The target is a CYTH domain-containing protein from the Parcubacteria group.

Target sequence: MQQIKSKNIEVEIRARLDNTTEFRKVLNTIGVKQVSSLYVHDIYFCLKTANKVEDVEMNKIGSYSLRLRKSKKEGENEHITINTKTITNYGDHNAWEEHEVEVNDFLEAAEILDTTEFKPFFELEKTRYVYALDSMEICVEDIIDFGGAVEVEIMSLKGEENSAKEKILDFLNKCNISNEHIVPKSITNIIMKERAFKQEITI

Starting minibinder sequence: HSPIFLELKAKLDPDEERGPQGLTPRGYRKIMEMLKERIAAAQEAGDEARSAELKEEFWAVKRMSTDDGSDFQDVVDFFNDL

The two are predicted to dock like this:
């Protein structure tokens, strides 16, 4: 009888940062190594008839997102993509169909969308820095005009999630991040709630 | 790409790939699950060095998946949050 089965899960804690530059300095000082960085500039588009978050909800078969992304990894060429994801079934990771194409001009791509049936409704610009320490993955995000965030993940055995969370919290506290900065959702989610259909987005 | 990534990628169904540019979210998820199975086997065998090596590959694959579209899961979570 085979007893081996996947026992590992990812456990994560997310926190707001008062100062991403200072937090990154702390990581460098204690010898935590940066393994990558990614600059991202996203603009999400909807139909010109949409006016509120409920009009773009991804809660039905056929609901979709339309995203123009400019991205650049450190040491690599810039990439610009147009991406759609469309819900084909509810409630699982097979629930959407994805299409993506690379283009060579961010502003012209935005203009093509804006001058047809679409308009921007959410814009995000950030740099993501990934650090690795033993079994922890530390993702620091510097989000333009919003602030900073960190997400720490650790691989844990099922049933040991609380111990894993305590390890992450201990690490954050040693990096001078107190528990009151912990947030229950991703920073992107928080920003979308605050800003979708509320930004002035200039094309 | 690492030898183990290429080995696992070769086991995917064709619709889990997007040619040389990357993988679908399902493709990345399937590779990450196969890595977890190998991590569990290494842990059962007491092979700590192999387990650590496989965990590093798991995180490298997750970083590739994140670069390709992790913000989308956050977007989906936002729009479906009741």
């Amino acid at each position: 009888m085979q007893q081996i089965k996947s026992k590992n899960i990812e456990v994560e804690i997310r926190a707001r940062l008062d100062n991403t530059t200072e937090f990154r300095k702390v990581l460098n000082t204690i010898g935590v190594k940066q393994v990558s960085s990614l600059y991202v500039h996203d603009i999400y588009f909807c139909l010109k008839t949409a006016n509120k978050v409920e009009d773009v909800e991804m809660n039905k078969i056929g609901s979709y997102s339309l995203r123009l992304r400019k991205s650049k990894k450190e040491g690599e060429n810039e990439h610009i993509t147009i991406n759609t994801k469309t819900i084909t079934n509810y409630g699982d990771h097979n629930a959407w169909e994805e299409h993506e194409v690379e283009v060579n001009d961010f502003l012209e791509a935005a203009e093509i969308l804006d001058t047809t049936e679409f308009k921007p409704f959410f814009e995000l610009e950030k740099t993501r820095y990934v650090y690795a320490l033993d079994s922890m993955e530390i993702c620091v995000e510097d989000i333009i005009d919003f602030g900073g965030a960190v997400e720490v993940e650790i691989m844990s055995l099922k049933g040991e999630e609380n111990s894993a969370k305590e390890k992450i919290l201990d690490f954050l506290n040693k990096c001078n991040i107190s528990n009151e900065h912990i947030v229950p959702k991703s920073i992107t989610n928080i920003i979308m709630k605050e800003r979708a259909f509320k930004q002035e987005i200039t094309i | 790409h690492s030898p183990i990534f290429l080995e696992l990628k070769a086991k995917l169904d064709p619709d889990e790939e997007r040619g040389p540019q990357g993988l679908t979210p399902r493709g990345y998820r399937k590779i990450m699950e196969m890595l977890k199975e190998r991590i569990a086997a290494a842990q059962e065998a007491g092979d700590e060095a192999r387990s650590a090596e496989l965990k590093e590959e798991f995180w490298a694959v997750k970083r590739m998946s994140t670069d390709d579209g992790s913000d989308f899961q956050d977007v989906v979570d936002f729009f479906n949050d009741l």

Nothing here is measured in a lab: every structure and outcome is a computed prediction.

In the first candidate, p.Glu17Gln appears to boost predicted binding. This helix 2 position has no steady target contact before or after losing its charge, so the benefit is probably indirect. Elsewhere, binder Phe72 gains packing on target Ile87, and binder Phe79 gains packing and a backbone hydrogen bond with target Asn59. The replacement is carried forward.

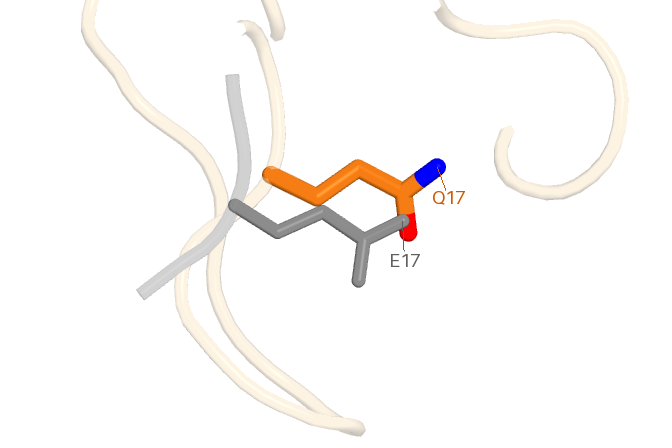
The p.Glu17Gln site, old side chain gray and new orange; target residues, blue in other close-ups, are too distant to draw. Dashes in these pictures mark polar contacts in a single prediction; some don't hold up in repeat predictions, and the text doesn't count them.

Against the target, p.Asp68Asn + p.Asp71Ala makes for a far worse predicted binder than the best design so far. Asp68, in a loop, forms salt bridges with target Arg67 and Lys85, and Asp71, in helix 5, with target Arg69, Lys126 and Arg128. Their neutral successors only graze the target. Losing charge pairing in this basic patch probably outweighs any relief from nearby target acids, though neither replacement can be blamed alone.

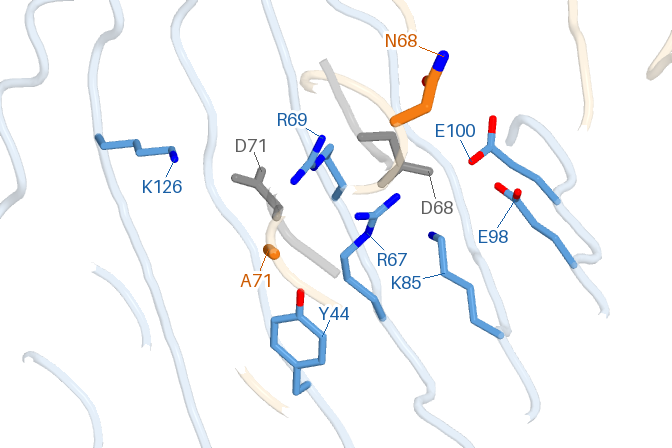
p.Asp68Asn + p.Asp71Ala with target Arg67, Arg69, Lys85 and Lys126.

The binder with p.Phe72Tyr is predicted to roughly match the best design so far. This helix 5 ring stays against target Ser65, Lys85 and Trp96, exchanging Ile87 for Met58. The site seems to accommodate a hydroxyl without rewarding it, so phenylalanine stays.

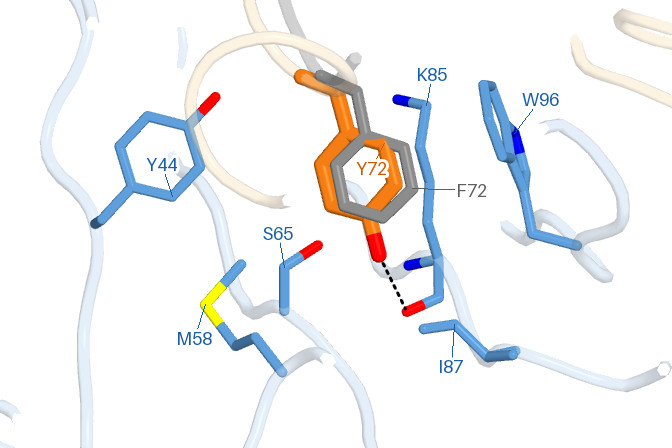
p.Phe72Tyr with target Met58, Ser65, Lys85, Ile87 and Trp96.

Candidate p.Asp68His brings a loss of predicted affinity. The loop's salt bridges to target Arg67 and Lys85 disappear, and histidine merely brushes target Glu100. New contacts from binder Pro20 and Arg26 do not compensate. Tested alone, this replacement supports the inference that the basic patch favors an acidic partner.

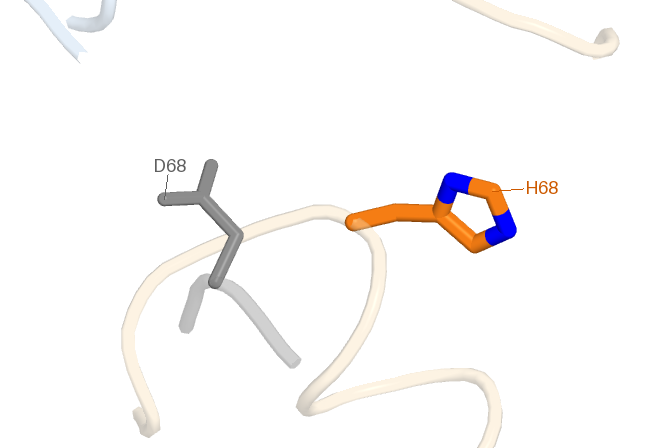
The p.Asp68His site, with the old binder laid onto the new pose and no target residue near enough to draw.

When p.Arg26Phe + p.Asp74Leu is modeled, the complex is destabilized. In helix 3, Phe26 packs on target Asn94, Ala95 and Trp96, where arginine had no steady contact. In helix 5, Leu74 rests on target Thr188 as aspartate did. Binder Arg18 loses its salt bridge to target Glu98. The added hydrophobic contact brings no net benefit, and the cause of the loss remains unclear.

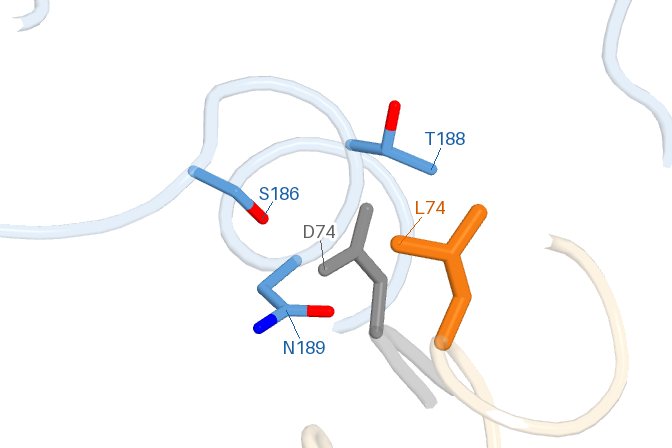
p.Asp74Leu with target Ser186, Thr188 and Asn189.

In the predictions, p.Arg18Tyr + p.Arg63His appears to be neutral. Helix 2 gives up the Arg18 salt bridge to target Glu98, but binder Arg29 forms one instead. In helix 4, His63 keeps the packing on target Val35 and Val130, trades a salt bridge with target Glu137 for packing, and gains a backbone hydrogen bond to target Lys73. These exchanges may balance out, and neither replacement is kept.

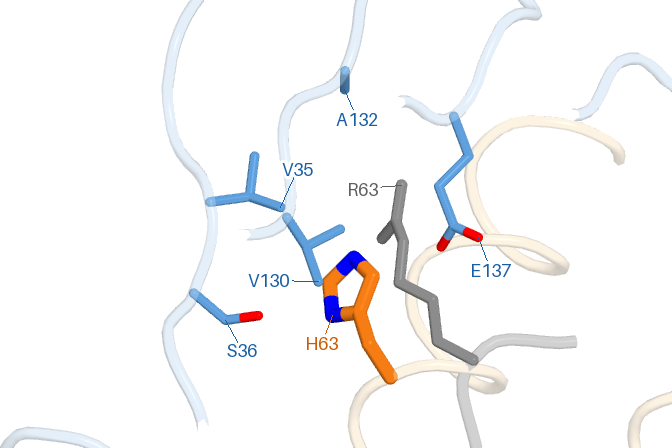
p.Arg63His with target Val35, Val130 and Glu137.

With p.Gln43Arg + p.Phe58Tyr, the design makes a far worse predicted binder. In helix 3, arginine abandons the glutamine's hydrogen bond to target Asn8 and lies against target Leu157. In helix 4, Tyr58 retains packing on target Glu10 and Met155 and adds a hydrogen bond to Glu10. Farther away, binder Phe72 and Phe79 lose their contacts with target Ile87 and Asn59, suggesting a shifted fit that cannot be traced to either replacement alone.

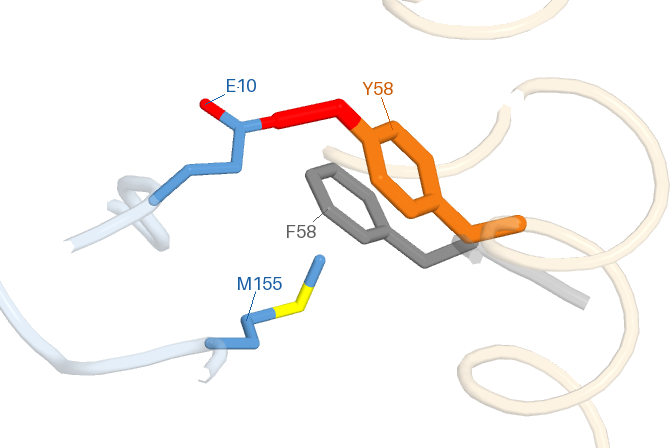
p.Phe58Tyr with target Glu10 and Met155.

The binder with p.Asp67Glu is predicted to underperform the best design so far. The longer loop residue keeps its packing on target Leu38 and salt bridge to target Lys73, but loses a backbone hydrogen bond to target Arg69. Binder Phe79 also loses its hydrogen bond to target Asn59. With charge conserved, the extra length may be what unsettles the loop.

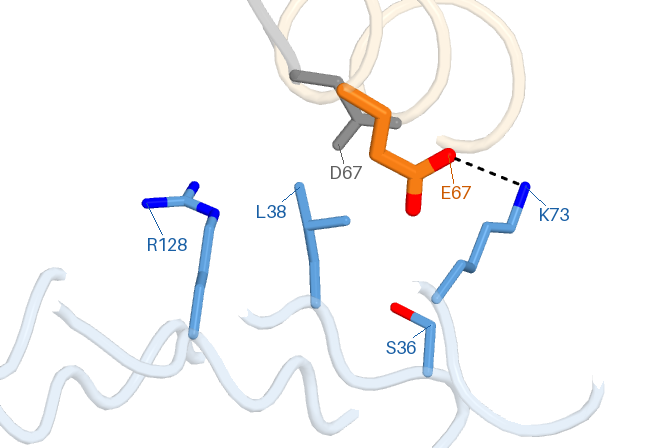
p.Asp67Glu with target Leu38, Lys73 and Arg128.

Candidate p.Asp67Glu + p.Phe79Val also shows a loss of predicted affinity. Glu67 behaves as before. In helix 5, the smaller Val79 keeps target Val56 and Met58 and adds Glu57, but lets go of Val53 and Asn59. Because p.Asp67Glu is unfavorable by itself, the cost of removing the ring is uncertain.

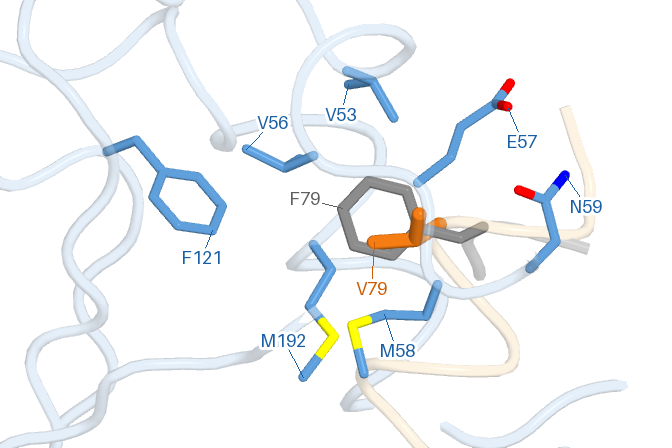
p.Phe79Val with target Val53, Val56, Glu57, Met58 and Asn59.

When p.Gln73Ile is modeled, the complex is essentially unaffected. This helix 5 glutamine only skims target His93, Asn94 and Trp96, while isoleucine settles against Trp96. A hydrophobic side chain suits that ring, but the position seems peripheral, and glutamine stays.

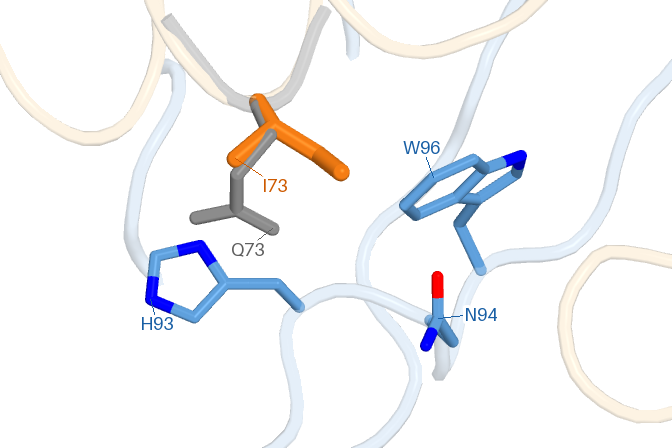
p.Gln73Ile with target His93, Asn94 and Trp96.

By computation, p.Arg63Leu appears to compromise binding severely. Binder Arg63 packs on target Val35 and Val130 and pairs with target Glu137; with leucine, the binder cannot be placed reliably, so no new contacts can be described. Since histidine is tolerated alongside p.Arg18Tyr, this helix 4 site may need polarity more than the salt bridge itself.

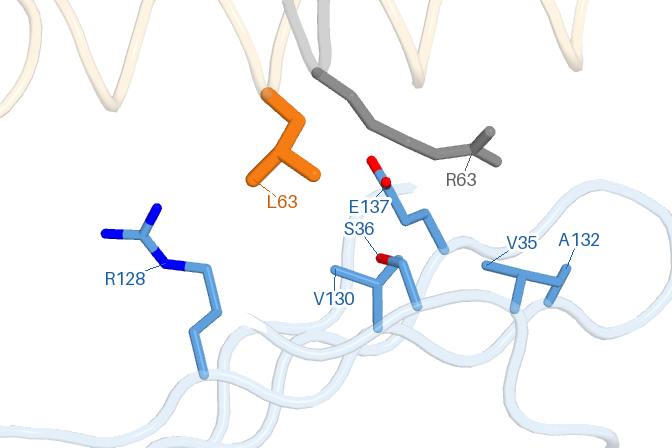
p.Arg63Leu with target Val35, Val130 and Glu137.

Against the target, p.Lys9Glu + p.Trp59Phe makes for a better predicted binder. Position 9, in helix 1, has no steady target contact with either charge. In helix 4, Phe59 keeps the tryptophan's packing on target Glu137, Glu153 and Ile154 but no longer reaches Glu10. Binder Arg29 takes over target Glu98 from binder Arg18 and packs on target Trp96. The smaller ring may sit more comfortably on these strands, though the reversed charge could also contribute. Both replacements are carried forward.

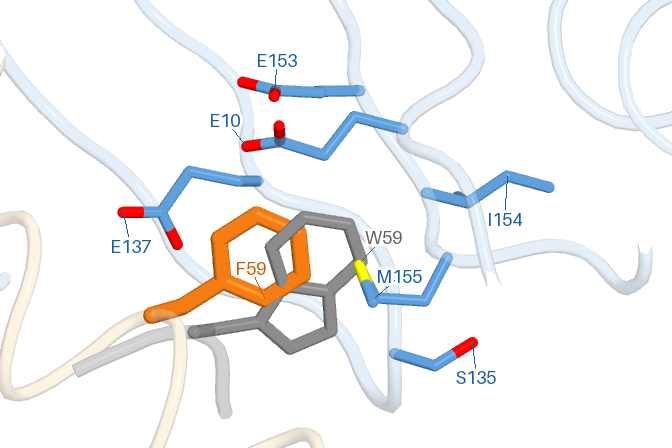
p.Lys9Glu + p.Trp59Phe, showing position 59 with target Glu10, Glu137, Glu153 and Ile154.

The binder with p.Phe59Val + p.Val75Gln is predicted to fall short of this new best design so far. Val59 retains only a glancing contact with target Glu137, and binder Arg63 loses its salt bridge there. In helix 5, Gln75 keeps the valine's packing on target Tyr44 and Met192, adding Met58 and a hydrogen bond to Tyr44. The missing ring is a plausible cause, but is not isolated here.

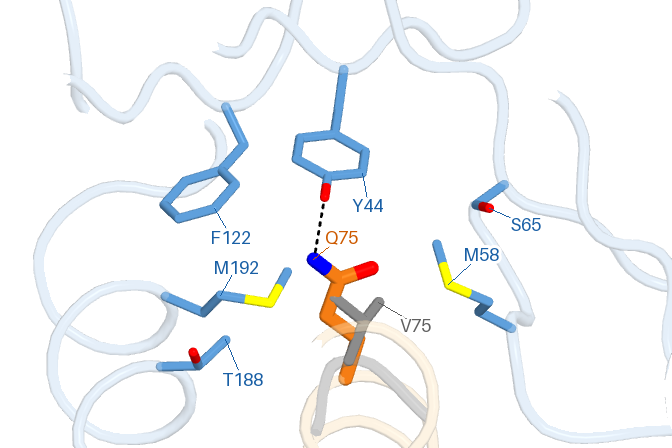
p.Val75Gln with target Tyr44, Met58 and Met192.

Candidate p.Phe59Gln gives a large loss of predicted affinity. Glutamine still packs on target Glu137 but leaves Glu153 and Ile154, and binder Arg63 stops packing on Glu137. Despite the acidic surroundings, this helix 4 site seems to favor a broad aromatic face over a flexible polar chain.

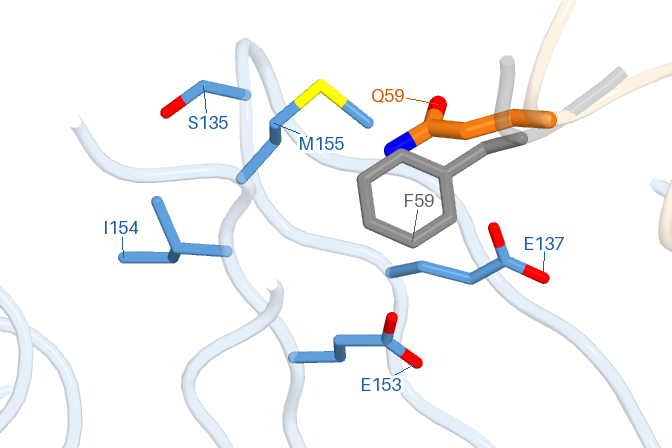
p.Phe59Gln with target Glu137, Glu153 and Ile154.

When p.Val75Ile is modeled, the complex is about as stable as before. Isoleucine keeps helix 5 against target Tyr44 and Met192 and also reaches Met58. The hydrophobic pocket apparently has room for the extra carbon but gains little from it, so valine stays.

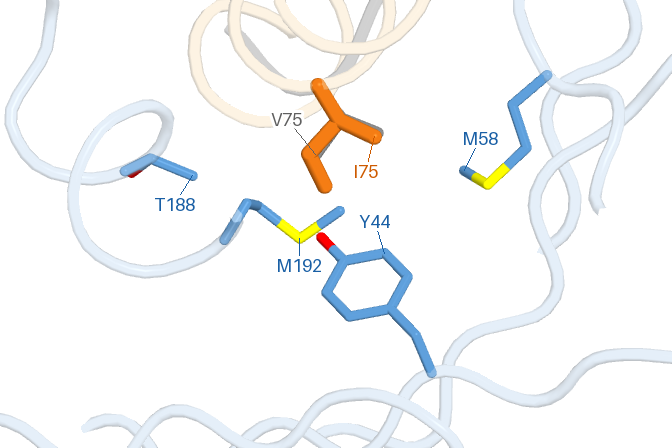
p.Val75Ile with target Tyr44, Met58 and Met192.

The best design overall carries p.Lys9Glu + p.Glu17Gln + p.Trp59Phe and is predicted to bind far better than the start, with a confidently modeled interface.

Final sequence: HSPIFLELEAKLDPDEQRGPQGLTPRGYRKIMEMLKERIAAAQEAGDEARSAELKEEFFAVKRMSTDDGSDFQDVVDFFNDL

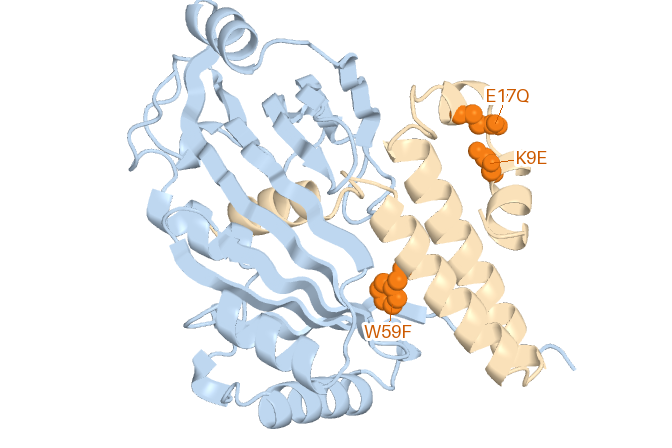
The final complex, target pale blue and binder pale orange, with side chains that differ from the start as orange spheres.

Against this target, the predictions favor two packed helices joined by an acidic loop. Helix 4 does best with an aromatic ring at binder position 59, on target Glu137, Glu153 and Ile154, and a polar, preferably basic residue at 63. The best design also retains binder Gln43 by target Asn8 and binder Phe58 on target Met155.

The target's Arg67, Arg69 and Lys85 favor aspartates around binder positions 67, 68 and 71. The exact pairing can shift: in the final model, binder Asp67 holds the salt bridges earlier made by Asp68. Helix 5 offers an aromatic ring at 72 to target Trp96, a branched hydrophobic residue at 75 to target Tyr44 and Met192, and Phe78 and Phe79 to the patch around target Val53, although the need for those last rings is not tested in isolation.

The predictions discourage neutralizing the aspartates at binder positions 68 and 71, lengthening Asp67, placing leucine at 63 or giving up the ring at 59. Extra contact at 73 or 75 earns little, while positions away from the interface, such as 17, can still matter.